Substitutions in a helical minibinder against a Rhynchospora histidine-containing phosphotransfer protein

A phenylalanine marks the binding site on this target, a histidine-containing phosphotransfer protein from Rhynchospora. It lies on a largely helical surface where aliphatic side chains mix with glutamates and aspartates. The binder was a 64-residue miniprotein that presented two helices to this surface. All structures and effects described here came from computational prediction, and none was confirmed by experiment.

Target sequence: MPPRALSLAERRTMQRDNDRLLGALAQEGLLNHSTYQEFKEVVEDLGIAHGFVIQFFTTADEPINEMRKILSERSAVIDQDKMALQLSHIREPSDLFGMTKVSRACQAIRVAYQANDKERCLTCIRELKNDIAYVKPRLHQLISYERNIRDAGGRI

Starting binder sequence: MKDEKEEALRYIHKVKFLYKQAEQALKQLRKDGLISEEEVEKRLKRLEKKIKKFKRKAEKKLKE

Co-folded model of the target and the binder:
């Protein structure tokens, strides 16, 4: 069954809820408001913003697991090139969407492996995983609201 | 001055990453039958226009 068209009042309510959610994420330091709006402005008429977000959260565990494997190697010296490659799979989309807390966690990991500190790396990776898990449902909700508003002819 | 050049480099990298990901996503929409090849090309041209002036501005800062 196709969804019914939204009334004007329903669209206003959705817009208000979206603004409130975005504001809350920004106030918590989870999302940079201006960076996220820049991302949306660039990709909105391409129809791909929702897919970008889904793909990131679908694939984020793989580079985390790979970094743990790199750190489990016997060598006392961390392979920085391998760590940087895996970390980039999280840092680059995080910087693109403006996921501030996730981006900071990525930087902490980089500092740790540059100092050759395996235990600090593992601690920071655990924090990164927790930050991703925390932001995931909130960002999913945000991008879904924005998609629904756009399909109903609203502006975000 | 060095902070401005580092920001410009980061922005150029961000823009290249965005274009690459957008191209992949649009081609997937075409593969899924949701848009035509012509529509992929049209949307990519719009993206190129949007990022062209930002990329050029950032590259100018690298030369300074």
């Amino acid at each position: 069954m196709p969804p019914r068209a939204l009334s004007l009042a329903e669209r206003r309510t959705m817009q208000r809820d979206n603004d409130r959610l975005l504001g809350a994420l920004a106030q918590e330091g989870l999302l940079n408001h201006s960076t996220y709006q820049e991302f949306k402005e660039v990709v909105e008429d391409l129809g791909i913003a929702h897919g970008f977000v889904i793909q990131f959260f679908t694939t984020a565990d793989e580079p985390i697991n790979e970094m743990r494997k790199i750190l489990s190697e016997r060598s006392a010296v961390i392979d920085q090139d391998k760590m940087a490659l895996q970390l980039s799979h999280i840092r680059e989309p995080s910087d693109l969407f403006g996921m501030t807390k996730v981006s900071r966690a990525c930087q902490a990991i980089r500092v740790a492996y540059q100092a050759n500190d395996k235990e600090r790396c593992l601690t920071c990776i655990r924090e990164l995983k927790n930050d991703i898990a925390y932001v995931k449902p909130r960002l999913h909700q945000l991008i879904s609201y924005e998609r629904n508003i756009r399909d109903a002819g609203g502006r975000i | 001055m060095k902070d401005e050049k580092e920001e410009a480099l980061r922005y150029i990298h961000k823009v290249k990453f965005l274009y690459k990901q957008a191209e992949q996503a649009l081609k997937q929409l075409r593969k899924d039958g949701l848009i035509s090849e012509e529509e992929v090309e049209k949307r990519l041209k719009r993206l190129e226009k949007k990022i062209k002036k930002f990329k050029r501005k950032a590259e100018k800062k690298l030369k300074e």

Each candidate was made from the best design so far, termed the incumbent, and compared with it. All substitutions were in the binder.

The first candidate carried R43Y, in helix 2, where the arginine lay against target Leu46 and hydrogen-bonded to its backbone. The binder bearing R43Y was predicted to engage the target less tightly than the starting design, which was kept. No reliable binding mode emerged. A rigid tyrosine probably could not reproduce the reach of the arginine to that backbone.

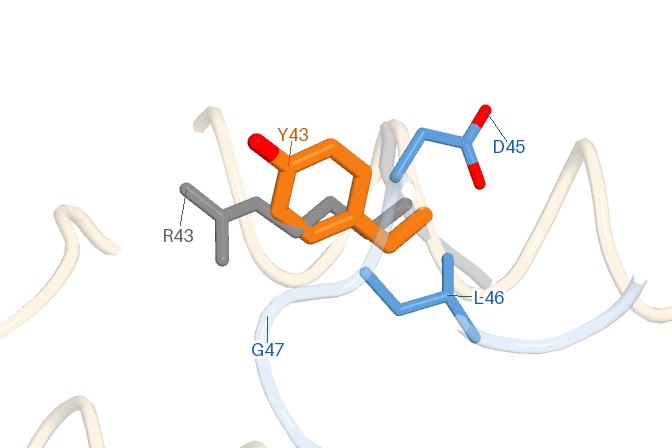
R43Y laid onto the earlier pose near target Asp45, Leu46 and Gly47, with the old side chain gray, the new one orange and target residues blue. Only one of the repeated predictions is pictured each time, with dashes for its possible hydrogen bonds; a bond that most other predictions lack is treated as absent in the text.

F17T, in helix 1, replaced a ring that rested on target Glu92, Pro93 and Leu96. In this variant, the modelled bond with the target was weaker than in the incumbent. The complex could not be placed with confidence, perhaps because the small threonine left too much of that patch uncovered in this background.

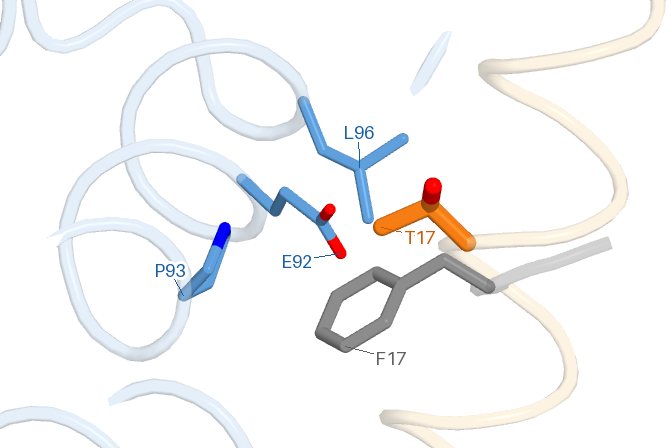
F17T beside target Glu92, Pro93 and Leu96.

Y11R and K50H were introduced together. Tyr11, in helix 1, touched and hydrogen-bonded to target Glu38, while Lys50, in helix 2, paired with target Asp45, lay against Val42 and hydrogen-bonded to the backbone of Glu41 and Val42. With both applied, contact was predicted to strengthen, and the candidate became the incumbent. Arg11 formed a salt bridge with target Glu38, and His50 stayed against Val42 while hydrogen-bonding to Asp45. Binder Ala25 lost contact with target Phe52. Both new side chains plausibly suited this acidic stretch, but their contributions were not separated.

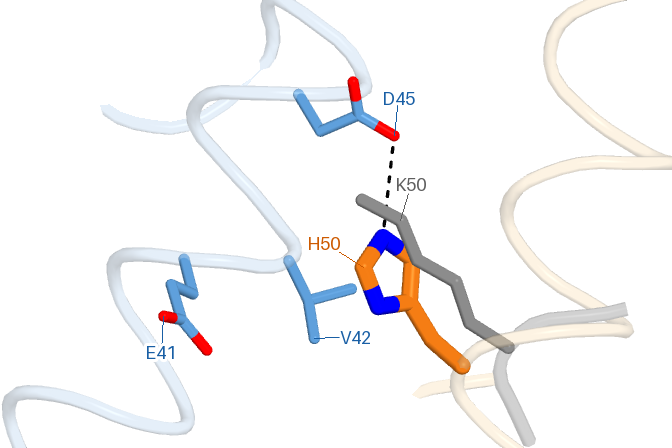
K50H beside target Glu41, Val42 and Asp45.

The next candidate combined F17H with A25L in helix 1. Phe17 still covered target Glu92, Pro93 and Leu96, and Ala25 touched target Ile48. This binder was predicted to engage the target far less tightly than the incumbent. Its placement was uncertain. A more polar ring may have been a poor cover for proline and leucine, although neither substitution was tested alone.

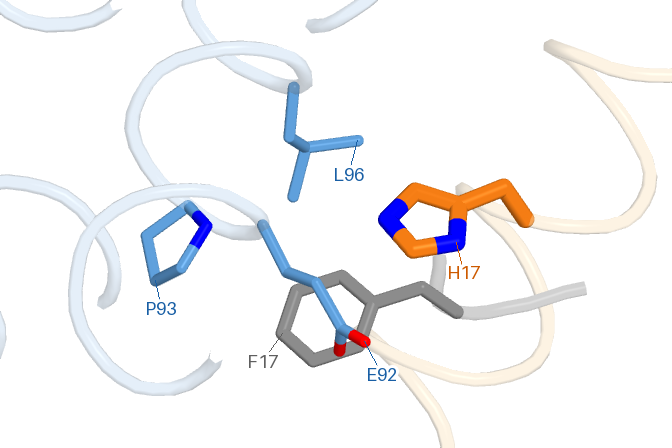
F17H beside target Glu92, Pro93 and Leu96.

F17T and A25L were then combined with A22S and D32S, all in helix 1. Phe17 and Ala25 had the contacts just described, Ala22 only grazed target Leu46, Ile48 and Phe52, and Asp32 had no persistent partner. The computed bond was stronger than in the incumbent, and all four substitutions were carried forward. Leu25 spread across target Ile48, Gly51, Phe52 and Gln55, and binder Leu18 gained contact with target Phe39. Thr17 retained only Glu92, Ser22 remained marginal and Ser32 stayed off the target. The wider hydrophobic coverage at position 25 may have offset the lost ring, but no single substitution could be credited. F17T and A25L had each appeared in a less favored candidate, so context evidently mattered.

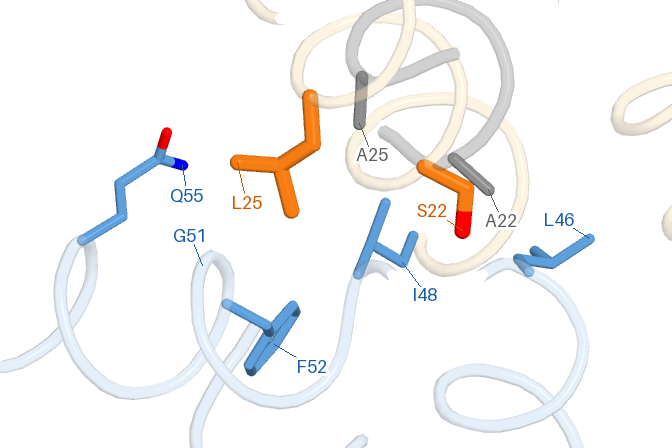
A25L and A22S beside target Leu46, Ile48, Gly51, Phe52 and Gln55.

K14N and Q28L altered two helix 1 residues, a lysine that now lay against target Asp95 and a glutamine that brushed target Gln55. When they were applied, contact was expected to persist essentially unchanged, and the incumbent was retained. Asn14 hydrogen-bonded to target Asp95 and touched Glu92 and Leu96, whereas Leu28 found no steady partner. Elsewhere, binder Thr17 gained a hydrogen bond to target Glu92 and binder Lys57 a salt bridge to target Glu38. Binder Leu18 exchanged target Val42 for Phe52, and binder Phe54 left target Glu38. These gains and losses apparently balanced.

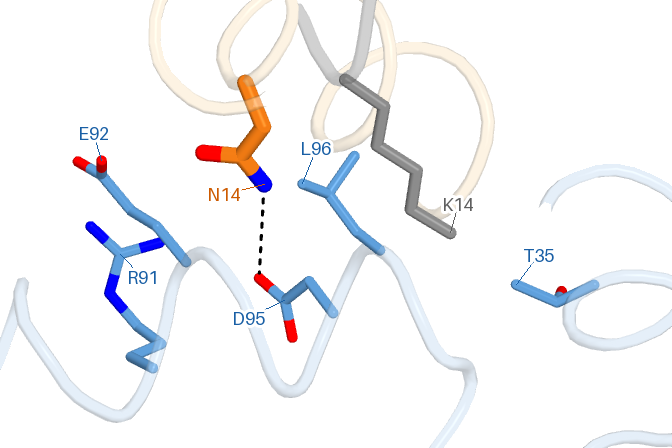
K14N near target Glu92, Asp95 and Leu96.

K14Y, L18W, R43M and H50V spanned both helices. Binder Lys14 had touched target Asp95, and Leu18 had sat among target Phe39, Val42 and Leu96. Binder Arg43 and His50 had hydrogen-bonded to the target's Leu46 backbone and Asp45, respectively. The resulting binder was predicted to engage the target far less tightly than the incumbent, and no dependable arrangement was found. Tryptophan may have overfilled the space around position 18, while methionine and valine could not supply the former side-chain hydrogen bonds.

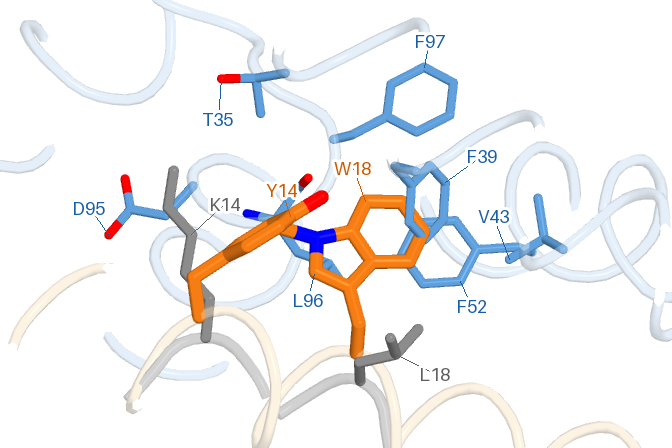
L18W and K14Y laid onto the earlier pose near target Phe39, Phe52, Asp95 and Leu96.

Another candidate carried Q21M, L25Y, R46K and L47E. In helix 1, Gln21 touched target Phe52 and Leu25 covered the patch from Ile48 to Gln55. In helix 2, Arg46 paired with target Asp45 and Leu47 rested on target Leu46. In this variant, the modelled bond was much weaker than in the incumbent, and the binder's position was unresolved. A bulky ring at position 25 and a carboxylate facing a target leucine were both plausible liabilities.

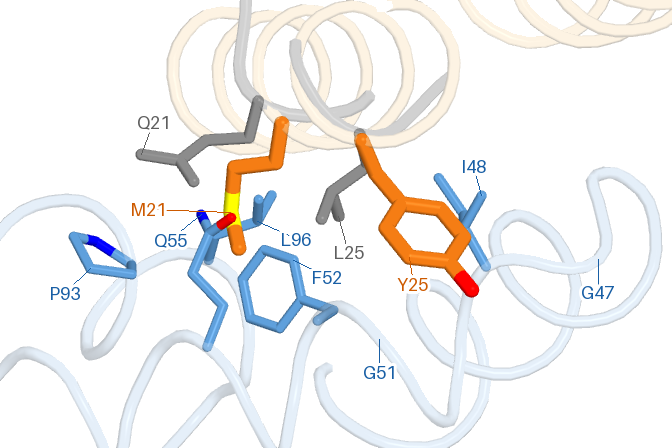
Q21M and L25Y laid onto the earlier pose near target Ile48, Gly51, Phe52, Gln55 and Pro93.

L26M and R46H replaced the helix 1 leucine that contacted target Ile48 and the helix 2 arginine that paired with target Asp45. With these applied, contact was predicted to weaken sharply. No trustworthy complex was obtained. Histidine, shorter and mostly neutral, would be unlikely to preserve the salt bridge, but this pair alone could not show which substitution mattered.

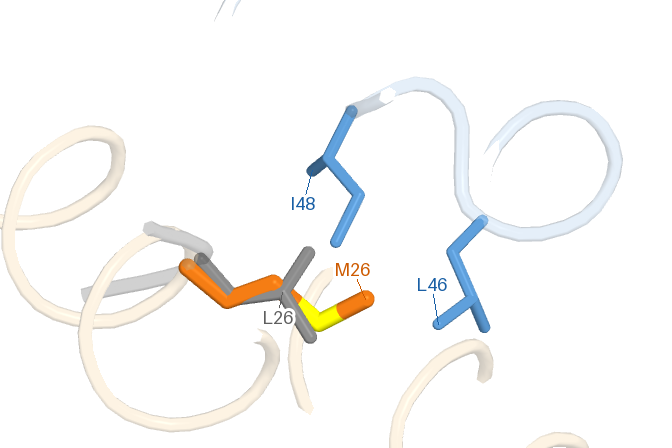
L26M laid onto the earlier pose near target Leu46 and Ile48.

R43E was examined by itself, at the arginine that touched target Leu46 and bonded to its backbone. The binder bearing it was predicted to engage the target far less tightly than the incumbent and had no well-defined placement. Glutamate cannot donate a hydrogen bond to a backbone carbonyl, and it would bring negative charge near target Asp45. Together with R43Y, this suggested a need for a long, positively charged donor here.

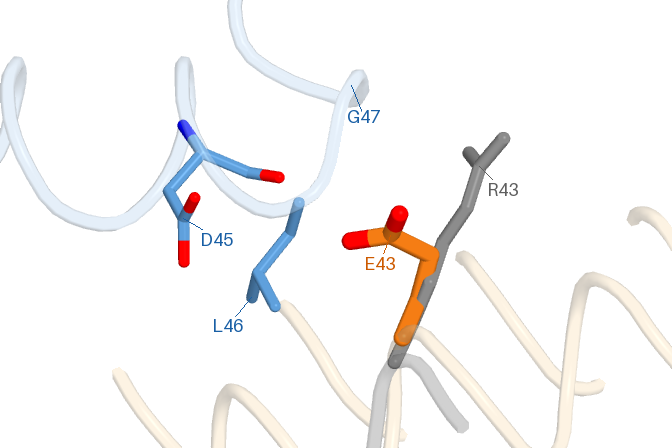
R43E laid onto the earlier pose near target Asp45, Leu46 and Gly47.

L26M was also tested alone, changing only the leucine that met target Ile48. In this variant, the computed bond was far weaker than in the incumbent. The model again settled on no convincing complex. Methionine preserves hydrophobicity, so the branched shape of leucine probably mattered. This substitution could by itself have accounted for the earlier result with R46H.

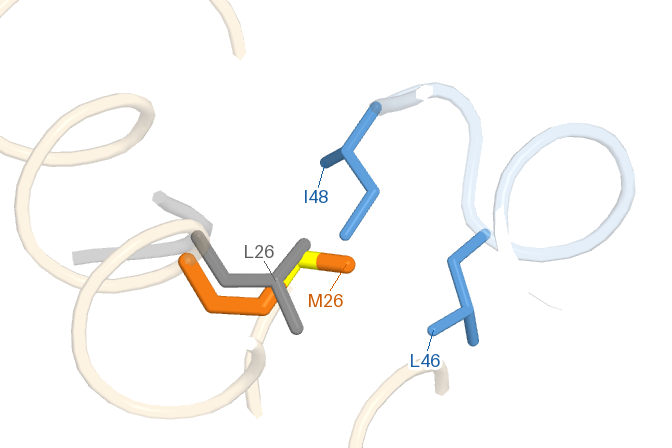
L26M alone, laid onto the earlier pose beside target Leu46 and Ile48.

K14Y, T17Y and S22Y in helix 1 were combined with R46Q in helix 2. Lys14 and Thr17 had touched target Asp95 and Glu92, respectively, Ser22 had skimmed target Leu46 and Ile48, and Arg46 had paired with target Asp45. When all four were applied, contact was expected to weaken greatly. The binding geometry was indeterminate. Three added rings may have crowded the helix face, and glutamine removed the charge needed for the salt bridge.

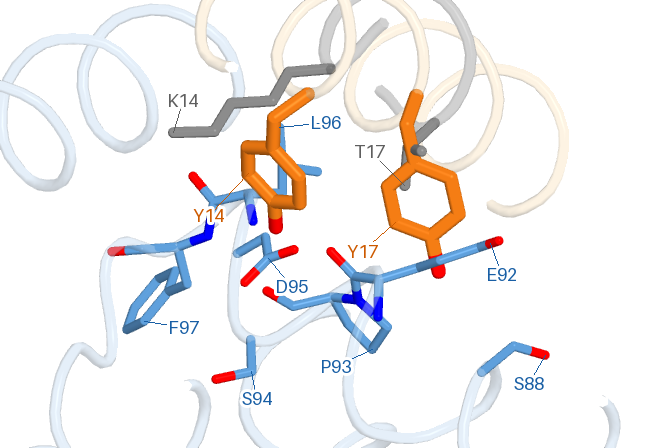
K14Y and T17Y laid onto the earlier pose near target Glu92, Pro93, Asp95 and Leu96.

L18M and S22W changed neighboring turns of helix 1, where Leu18 met target Phe39, Val42 and Leu96, and Ser22 lay just within reach of target Leu46 and Ile48. This binder was predicted to engage the target much less tightly than the incumbent, with no credible docking. As in the preceding candidate, a large ring had replaced the serine. Its sparse contacts may have reflected small size rather than spare room, although neither ring was tested alone.

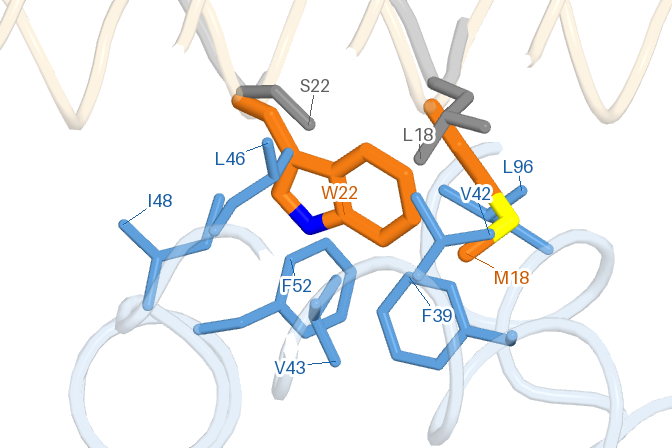
L18M and S22W laid onto the earlier pose near target Phe39, Val42, Leu46, Ile48 and Leu96.

L25F replaced the leucine lying across target Ile48, Gly51, Phe52 and Gln55. In the L25F variant, the modelled bond was far weaker than in the incumbent. No orientation could be assigned reliably. The surface over Gly51 seemed unable to accommodate a rigid aromatic ring, consistent with the earlier candidate containing L25Y.

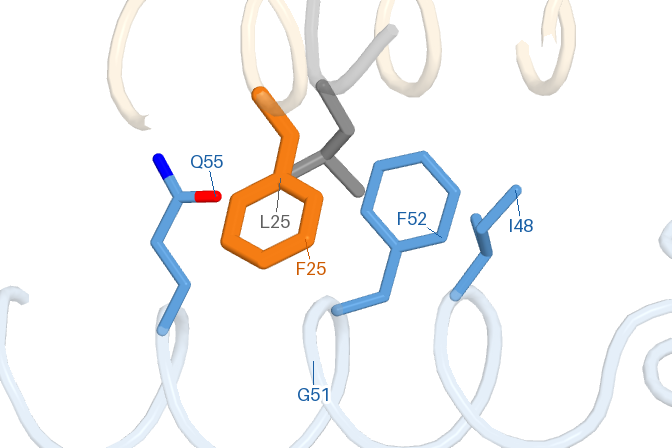
L25F beside target Ile48, Gly51, Phe52 and Gln55.

L25Q addressed the same leucine and the same target patch. When it was applied, contact was predicted to remain about the same, and leucine was kept. Gln25 still touched target Ile48 and Gly51, lost Phe52 and hydrogen-bonded to Gln55. The polar bond may have compensated for reduced packing, suggesting that size and shape mattered more here than strict hydrophobicity.

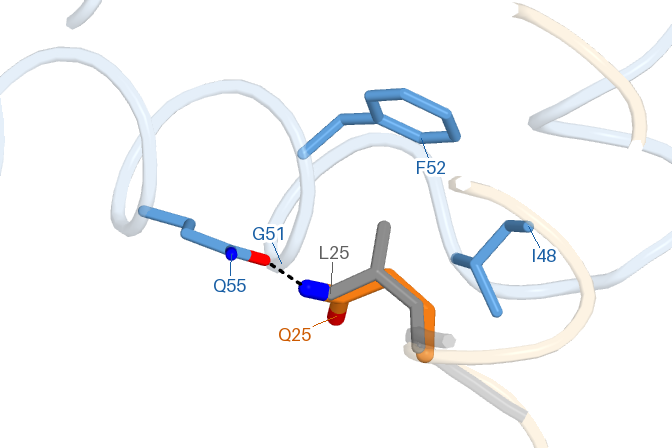
L25Q beside target Ile48, Gly51, Phe52 and Gln55.

Q21I replaced the helix 1 glutamine that rested on target Phe52. The binder bearing Q21I was predicted to engage the target more tightly than the incumbent, and it succeeded that design. Ile21 kept the contact with Phe52 and also reached target Pro93. A branched hydrocarbon probably suited these nonpolar rings better than an amide did.

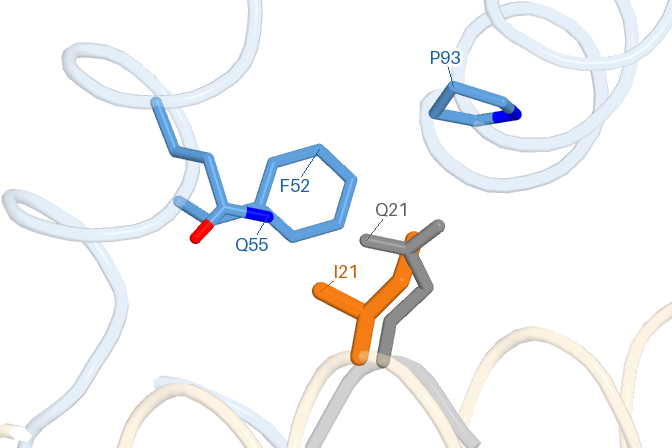
Q21I beside target Phe52, Gln55 and Pro93.

Y19K altered a helix 1 tyrosine with no lasting target contact. In this variant, the computed bond was stronger than in the incumbent, and the substitution was adopted. Lys19 also stayed clear of the target, so the contacts did not explain the gain. Better helix stability or long-range attraction to the acidic site was possible but not demonstrated.

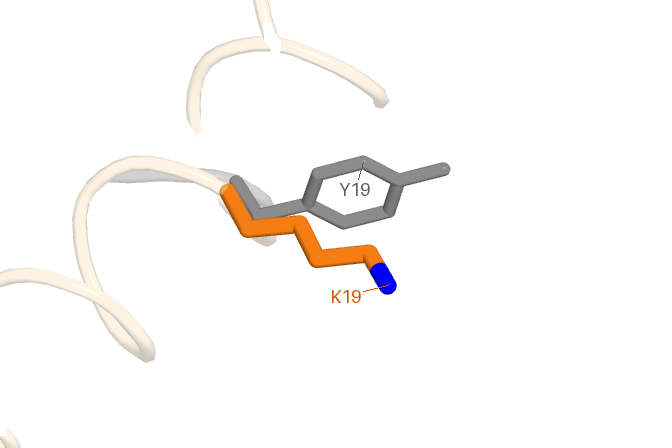
Y19K, with no target residue close enough to be drawn.

R10F changed another helix 1 residue that lacked a steady partner. With it applied, contact was expected to persist largely unchanged, and the incumbent stood. Phe10 lay against target Asp95, and binder Lys14 gained contact with target Leu96. An aromatic ring beside a carboxylate at the edge of the site presumably added little.

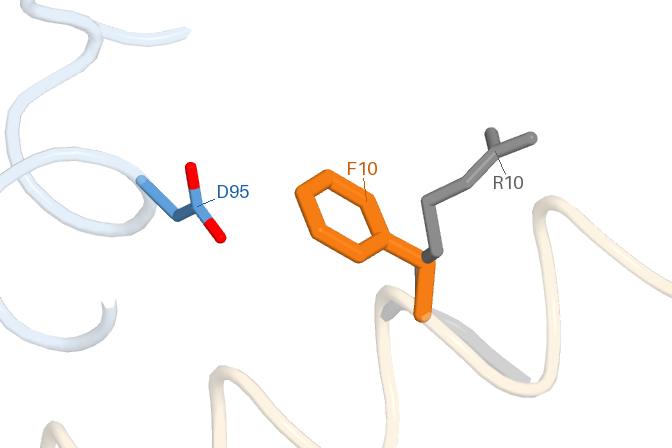
R10F beside target Asp95.

L18I, L25R, L26M and R43E were applied together. Leu18 then touched target Val42 and Leu96, Leu25 covered the Ile48 to Gln55 patch, Leu26 met target Ile48, and Arg43 held target Leu46. This binder was predicted to engage the target far less tightly than the incumbent. It shifted on the target, with Ile18 contacting Leu46, Phe52 and Leu96, and Arg25 hydrogen-bonding to Gln55 and the Phe52 backbone. Met26 and Glu43 lost steady contact, while binder Gln28, Arg46 and Leu47 released target Gln55, Asp45 and Leu46, respectively. Binder Arg10 paired with target Glu38, but binder Glu7 approached the like charges of Glu38 and Glu41. L26M and R43E, each unfavorable alone, were the likeliest causes.

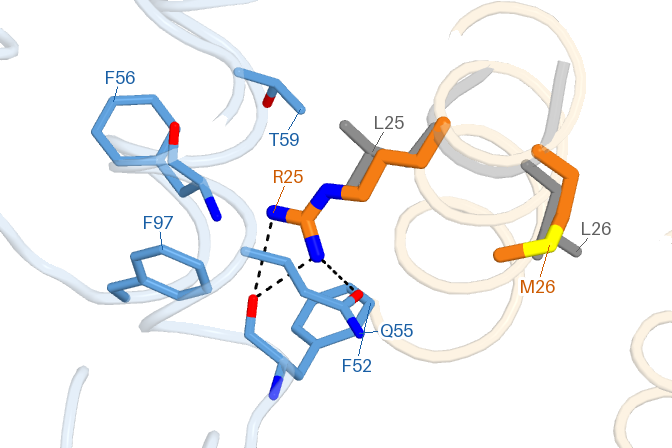
L25R and L26M near target Phe52, Gln55 and Phe56, with the old binder laid onto the new pose.

The best design overall was the incumbent established by Y19K, carrying Y11R, F17T, Y19K, Q21I, A22S, A25L, D32S and K50H. It had a confidently modelled interface and was predicted to bind far better than the starting design.

Final binder sequence: MKDEKEEALRRIHKVKTLKKISEQLLKQLRKSGLISEEEVEKRLKRLEKHIKKFKRKAEKKLKE

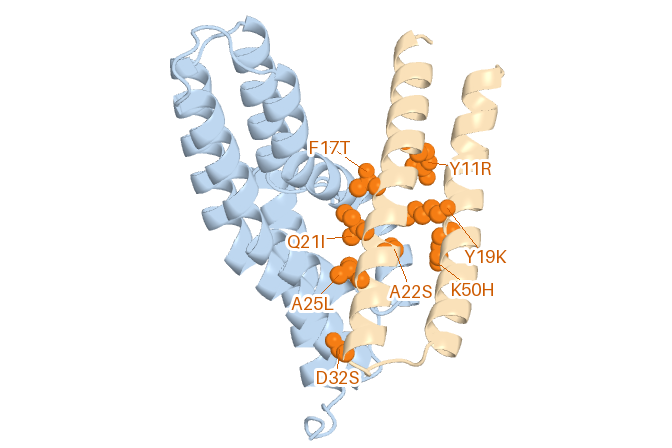
The whole final complex, with the target pale blue, the binder pale orange and side chains that differ from the start shown as orange spheres.

For this target, the predictions favored a center of moderately sized aliphatic side chains. Binder Leu18 met target Val42 and Leu96, Ile21 met Phe52 and Pro93, Leu25 spanned Ile48, Gly51, Phe52 and Gln55, Leu26 met Ile48, and Leu47 met Leu46. Glutamine was an equivalent alternative at position 25. Position 22 remained small, and threonine served at position 17, against target Glu92 and Leu96, only in the company of other substitutions.

Around this center, the favored design presented cations and hydrogen-bond donors. Binder Arg11 paired with target Glu38, Lys20 with Glu92, Arg46 with Asp45 and Lys53 with Glu41. His50 hydrogen-bonded to target Asp45, Gln28 to Gln55, and Arg43 to the Leu46 backbone. The predictions argued most directly against tyrosine or glutamate at binder position 43, methionine at 26 and phenylalanine at 25. On evidence from combined substitutions only, they also discouraged large rings at positions 14, 18 and 22 and replacement of Arg46.